User: A lone histidine sits in a helix beside an exposed strand on the target, an ArsR family transcriptional regulator from Thermoprotei.

The target: MLYEDNDIVVMLAPHENELEKIITEILKREKKPLTVKEIHRYLEAIASEEKIRRTLYRLSSKNVVKHHKDGRYEFVGFNGEKK

The starting minibinder: SELARFSPRMRAALAATIEEAKRIRESLPPGDEPVPYYFEHDVPEDDGVVVLELVLEIRPRRPRANQ

The two are predicted to dock like this:
């Protein structure tokens, strides 16, 4: 946190590599498919929905996350590599 | 703190963002939920441009009684 008063908070945005780790941990912890809006809420708005979507696409291309037809995302990473 | 590593130009960009945030808040309607804004500053430094990505959360003004 860089600045805070009663009215506003200003923070540094996480780098995309760090955001990948954070989103993966949220999906692992929740153990159910989540929407981008739910992930955005868990992140407390530290990244835009568009940045979250881009990050989820990268995670999906790496087979860490599955994109469901209903627009939800689920952690499905490889056993033994991410405990 | 992360702020301790900011250059003078990065600190100026942050200060400008804080002032803009205050102006935005005065123009927002009253509400119940914080409103997020995302800012990107290209900050010139001696070794090139540093991209400063800031996340701003504006707490809404409370509704006035009998508004």
């Amino acid at each position: 946190m860089l600045y805070e008063d009663n009215d506003i908070v200003v923070m540094l945005a996480p780098h995309e590599n760090e955001l990948e780790k954070i989103i993966t941990e949220i999906l692992k912890r929740e153990k159910k498919p989540l929407t981008v809006k739910e992930i955005h809420r868990y992140l407390e708005a530290i990244a835009s929905e568009e940045k979250i979507r881009r990050t989820l696409y990268r995670l999906s291309s790496k087979n860490v996350v599955k994109h469901h037809k209903d627009g939800r995302y689920e952690f499905v990473g490889f056993n033994g590599e991410k405990k | 703190s992360e702020l301790a590593r900011f250059s003078p130009r990065m600190r100026a960009a942050l200060a400008a963002t804080i002032e803009e945030a205050k102006r935005i808040r005065e123009s927002l309607p009253p509400g119940d939920e914080p409103v997020p804004y995302y800012f990107e500053h290209d900050v010139p430094e001696d070794d090139g441009v540093v991209v400063l990505e800031l996340v701003l959360e504006i707490r809404p003004r409370r509704p006035r009684a009998n508004q």

How do they meet?

Advisor: Every structure and outcome here is a model's prediction, plausible but untested. The binder's second strand pairs with the target's strand around V9 and M11, its helix covers target Y3 and I8, and its first strand reaches that histidine, H40. Below, mutated residues are the binder's and their partners are the target's.

User: The starting design is the running best. Its helix residue L14 touches L2, and R25 forms a salt bridge with D7. What do L14M and R25V do?

Advisor: The modelled interface holds about level, so neither is kept. Both still touch the same partners, and the vanished salt bridge seems dispensable in this pairing.

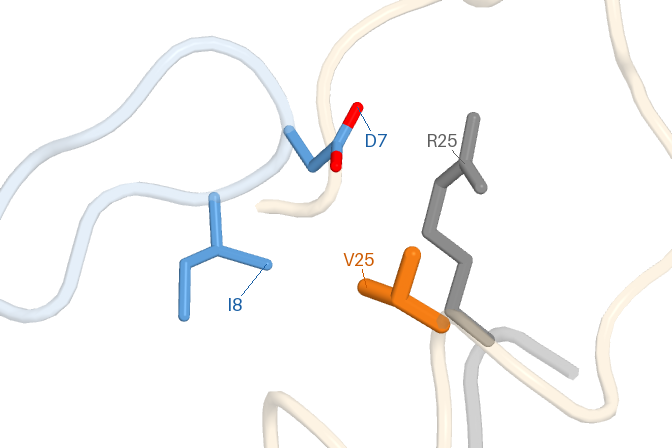
R25V beside target D7 and I8, with the old side chain gray, the new orange and target residues blue. Throughout, dashed lines are the polar contacts of just the one model drawn; the discussion ignores those that don't recur across predictions.

User: V55, on the second strand, pairs its backbone with M11 and nestles against M11, A13 and I46. What about V55Y?

Advisor: The modelled interaction gets weaker. Tyrosine keeps those contacts, but binder Y38 loses its hydrogen bonds to target H40 and A45. The ring may crowd that neighbor.

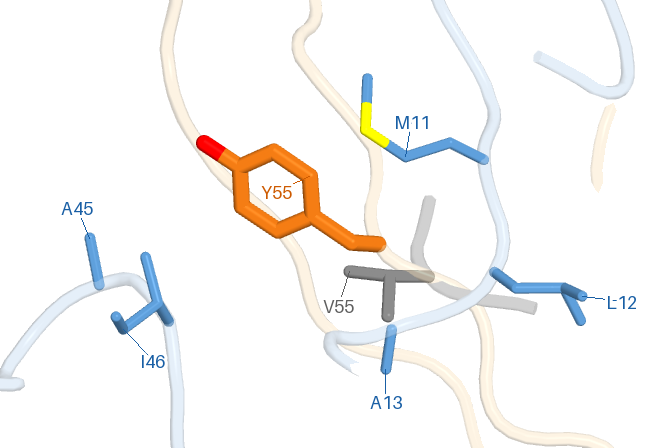
V55Y with target M11, A13 and I46.

User: On the same strand, E53 makes a backbone bond with A13 and a salt bridge with K51. And E53M?

Advisor: The modelled interface deteriorates, with no reliable placement for the binder. Methionine cannot pair with lysine's charge, which may be the reason.

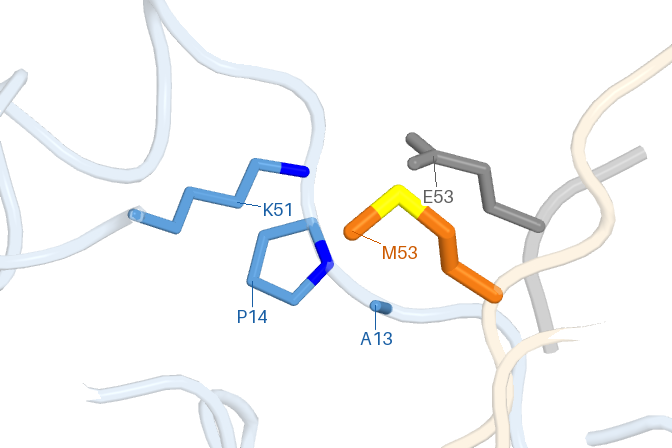
E53M near target A13 and K51.

User: In the loops, E2 touches L12, while R59 forms a salt bridge with E4 and a backbone bond with D7. How do E2P and R59K fare?

Advisor: They weaken the modelled interaction. Proline moves to L2, and lysine keeps both links while adding a bond to D5's backbone. Binder Y38 again loses its hydrogen bonds, a possible cause that neither mutation clearly explains.

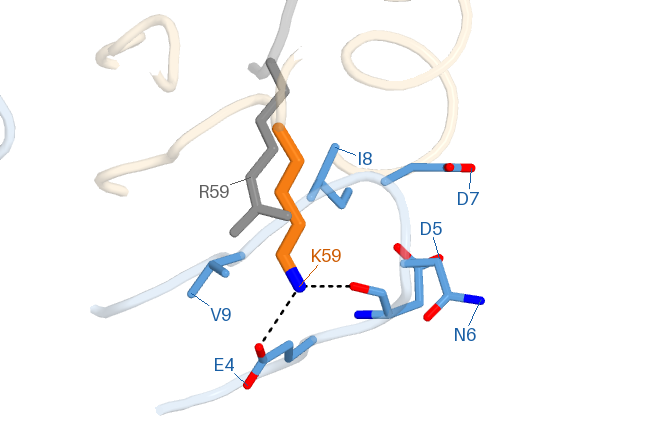
R59K among target E4, D5 and D7.

User: What if V55A shrinks the valine lying against M11, A13 and I46?

Advisor: The modelled interface deteriorates. Alanine keeps the backbone pairing, but its side chain reaches only A13, and binder Y38's hydrogen bonds disappear. Valine seems sized to fill this hydrophobic spot without crowding it.

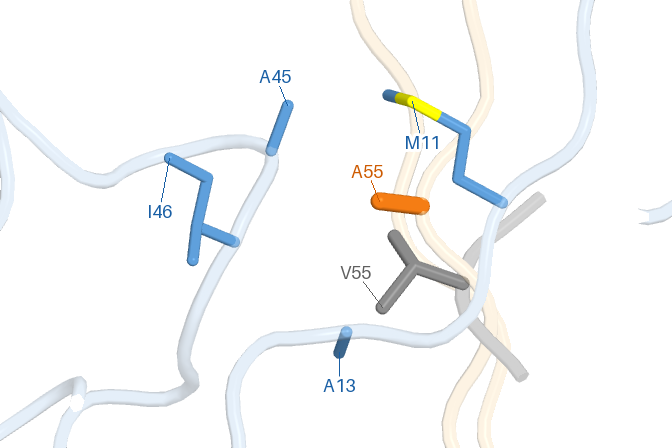
V55A with target M11, A13 and I46.

User: Y38, on the first strand, hydrogen-bonds to H40 and A45's backbone and lies against A45, A47 and S48. What does Y38Q do?

Advisor: The modelled interaction gets weaker. Glutamine merely grazes the stretch from A45 to S48 and makes neither bond. Polarity alone apparently cannot replace a ring that both covers the loop and positions a hydroxyl.

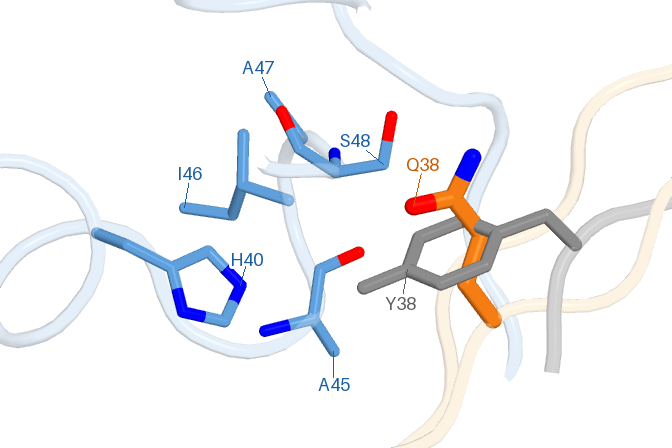
Y38Q beside target H40 and A45 to S48.

User: Suppose Y38T and V55Y trade the ring at A45 for one at M11.

Advisor: That also leaves the modelled interface poorer. Threonine bonds to A45's backbone but misses H40, while Y55 touches M11, A45 and I46. The relocated ring seemingly cannot do the same job.

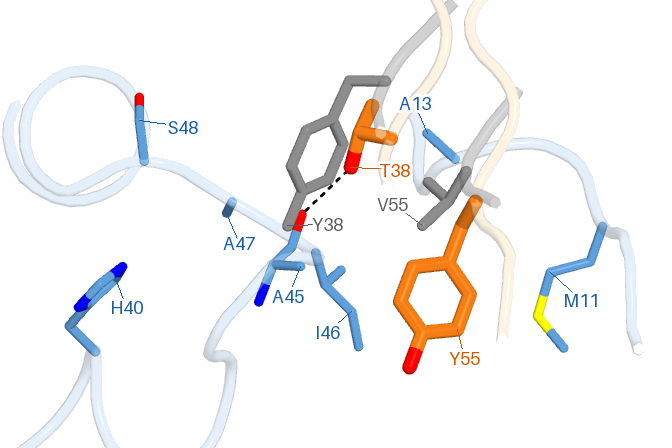
V55Y and Y38T near target M11, H40 and A45.

User: L56 rests on I8, next to V55 on M11. What about V55Y with L56F?

Advisor: The modelled interface deteriorates sharply, and the binder has no dependable position. Adjacent rings may overload the pairing strand, though phenylalanine's own effect is unknown.

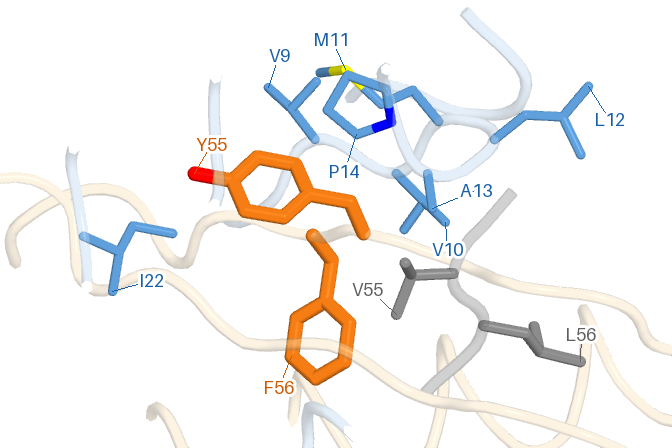
V55Y and L56F along target V9 to A13.

User: I58, late in that strand, only brushes D7 and I8. What if I58V joins Y38Q, which replaces H40's partner?

Advisor: The modelled interaction weakens. Valine skims D7, and glutamine hardly meets the A45 loop. This resembles Y38Q alone, so valine offers no evident rescue.

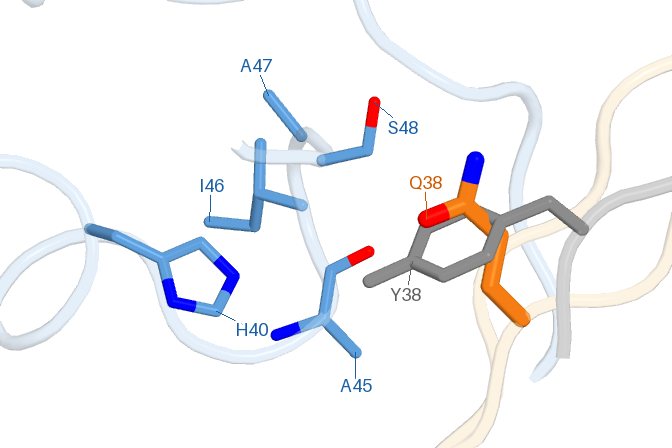
Y38Q near target H40, A45 and A47.

User: Loop residue F6 covers L2 and L12. How does F6Y fare with Y38F, at the residue bonding to H40 and A45?

Advisor: The modelled interaction gets much weaker, with no trustworthy pose. One hydroxyl enters a greasy patch while another leaves its polar partners, and either could be responsible.

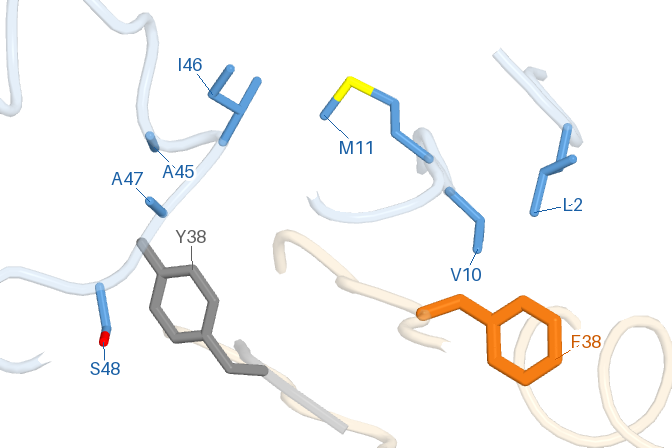
Y38F laid onto the earlier pose, near target A45 to S48.

User: And E2I, at the loop residue touching L12?

Advisor: The modelled interface is essentially unchanged, so the running best stays. Isoleucine touches L2 instead, apparently swapping one peripheral contact for another.

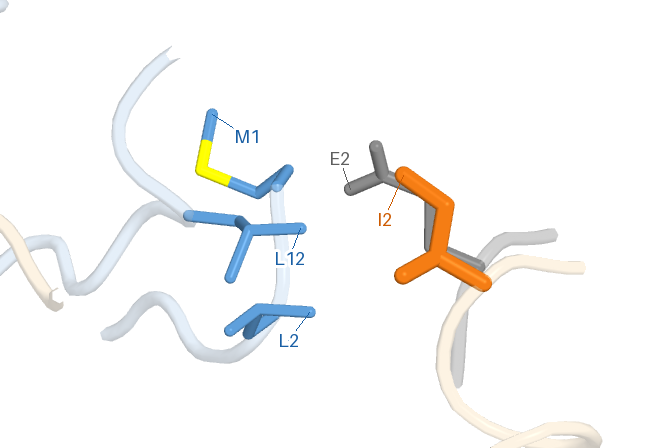
E2I with target M1, L2 and L12.

User: What about E53L and L56Y, at the strand residues meeting K51 and I8?

Advisor: Together they degrade the modelled interface severely, leaving the pose uncertain. Losing the acid and adding bulk are both plausible causes, and they cannot be separated here.

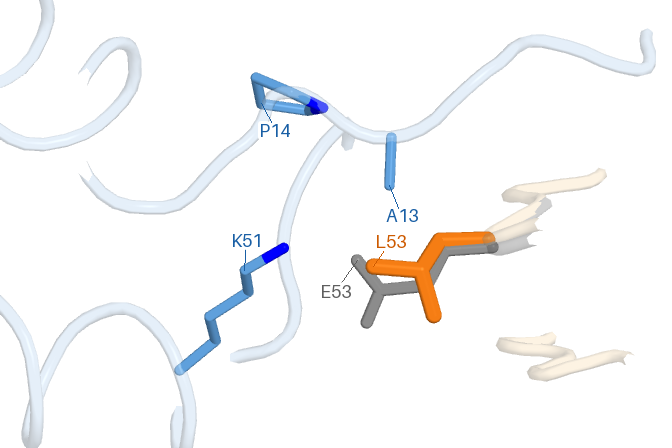
E53L laid onto the earlier pose, near target A13 and K51.

User: Helix residue K22 just grazes Y3, D5 and I8. What happens with K22D plus Y38H, at H40's partner?

Advisor: The modelled interaction gets weaker. Aspartate only brushes I8, and histidine touches A45 and A47 without either hydrogen bond. Those missing bonds, or an acid near target D5 and D7, could explain it.

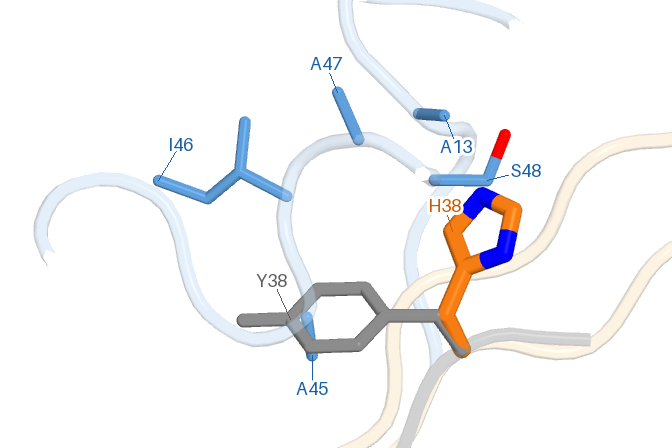
Y38H near target A45 and A47, with the old binder laid onto the new pose.

User: I18, in the helix, leans on Y3. How about I18L with Y38L, over the A45 loop?

Advisor: A large deterioration of the modelled interface follows, without a credible pose. Leucine lacks tyrosine's ring and hydroxyl, but the altered branching at position 18 might also matter.

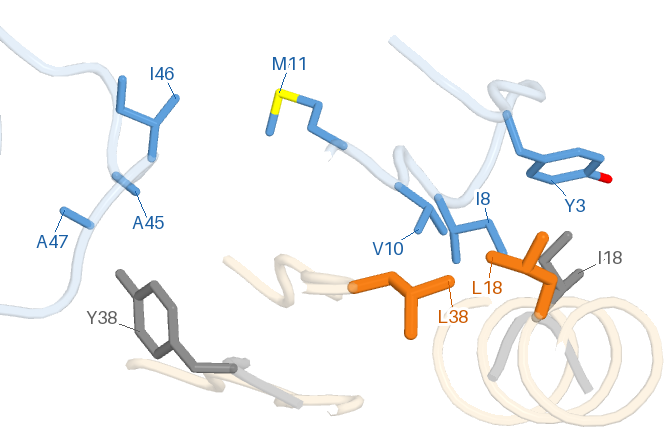
Y38L and I18L laid onto the earlier pose, near target Y3 and A45.

User: What does L56I do to the strand residue resting on I8?

Advisor: The modelled interaction stays about as strong, and the mutation is not kept. Isoleucine shifts to V10 while binder I18 and K22 settle against I8. A similarly sized hydrophobe seems tolerated.

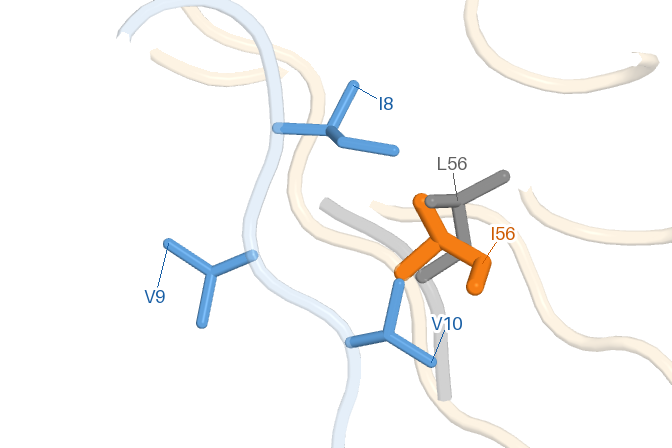
L56I with target I8, V9 and V10.

User: And K22Y, where lysine skims Y3, D5 and I8?

Advisor: The modelled interface improves, making this the running best. Tyrosine hydrogen-bonds to D5 and lies against D7 and I8, probably suiting a patch that is partly polar and partly greasy. Binder R59's salt bridge with target E4 is lost, so it appears nonessential.

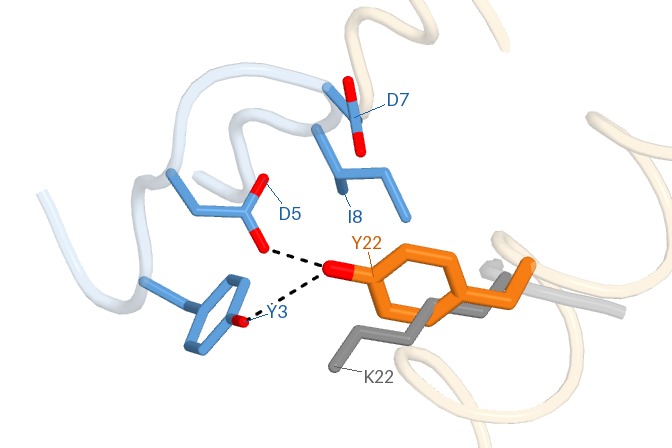
K22Y among target Y3, D5, D7 and I8.

User: With Y22 in place, E57 pairs its backbone with V9 and, like V55, touches M11. What about V55H and E57S?

Advisor: The modelled interaction becomes far weaker, and no pose is convincing. A polar ring and a short serine may cover M11 poorly, though neither is tested alone.

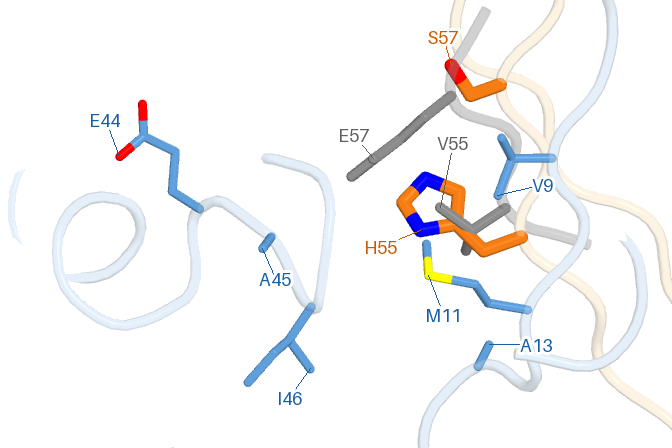
V55H and E57S near target V9, M11 and I46.

User: R25 pairs with D7, and Y38 with H40 and A45. How do R25H and Y38F fare?

Advisor: The modelled interface deteriorates against the running best. Histidine touches D7 without a salt bridge, and phenylalanine covers A45 to A47 without hydrogen bonds. Since the design with R25V tolerates losing that bridge, the missing hydroxyl is the likelier cause.

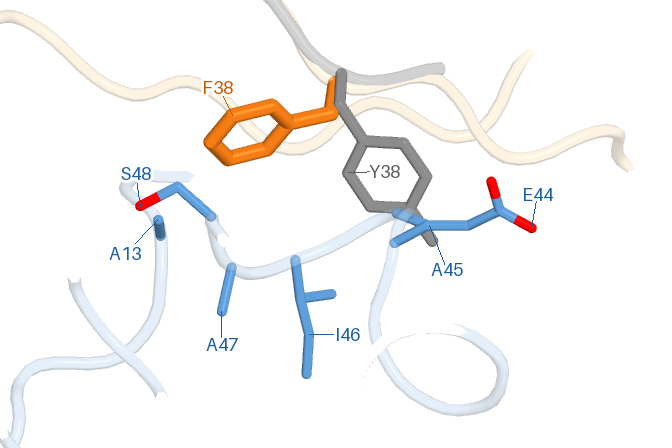
Y38F near target A45 to A47, with the old binder laid onto the new pose.

User: What about E53D and E57R, at the strand residues meeting K51 and M11?

Advisor: The modelled interaction gets stronger, and both join Y22 in the running best. Aspartate keeps the K51 salt bridge and sits against A13. Arginine retains the V9 pairing and M11 contact and adds a hydrogen bond to E44's backbone. Either the shorter acid or the longer reach could account for the gain.

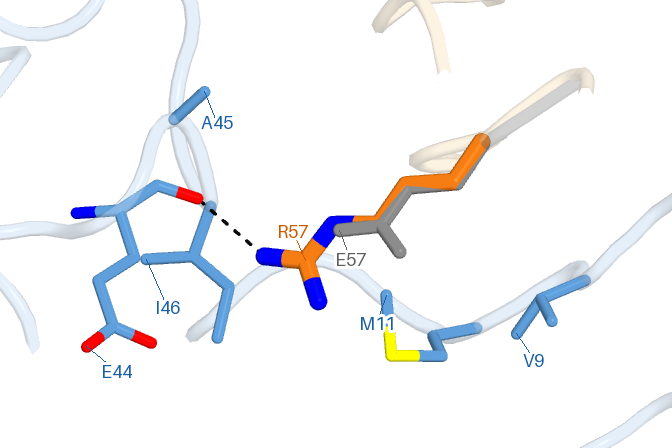
E57R with target V9, M11 and E44.

User: Which design is best overall?

Advisor: The one carrying K22Y, E53D and E57R, whose modelled interface is far better than the starting design's and is confidently predicted.

Its sequence: SELARFSPRMRAALAATIEEAYRIRESLPPGDEPVPYYFEHDVPEDDGVVVLDLVLRIRPRRPRANQ

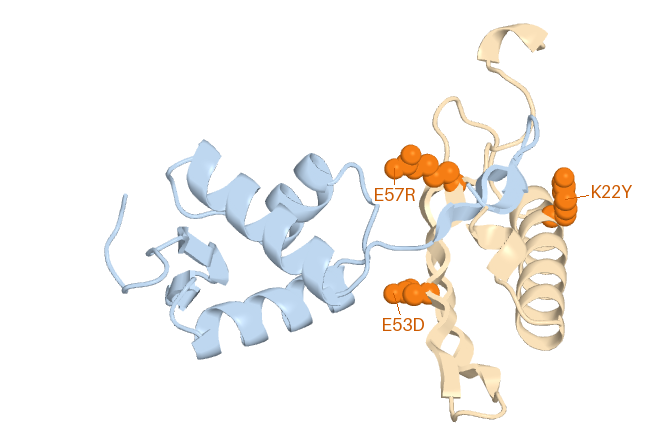
The final complex, target pale blue and binder pale orange, with changed side chains as orange spheres.

User: What does this target want from a binder?

Advisor: The predictions favor a strand whose backbone pairs with target D7, V9, M11 and A13. Along it, they favor an acid at binder position 53 facing K51, valine at 55 against M11 and I46, and leucine or isoleucine at 56. Arginine at 57 reaching E44 also fits, though it appears only alongside D53.

Tyrosines anchor both flanks: binder Y38 at target H40 and A45, and binder Y22 at target D5 and I8. Binder F6, L14 and I18 cover target L2, L12 and Y3, while position 2 looks more forgiving.

The predictions argue against replacing Y38, removing the acid at 53, shrinking 55 or putting rings at 55 and 56, although the evidence against rings at 56 comes only from paired mutations.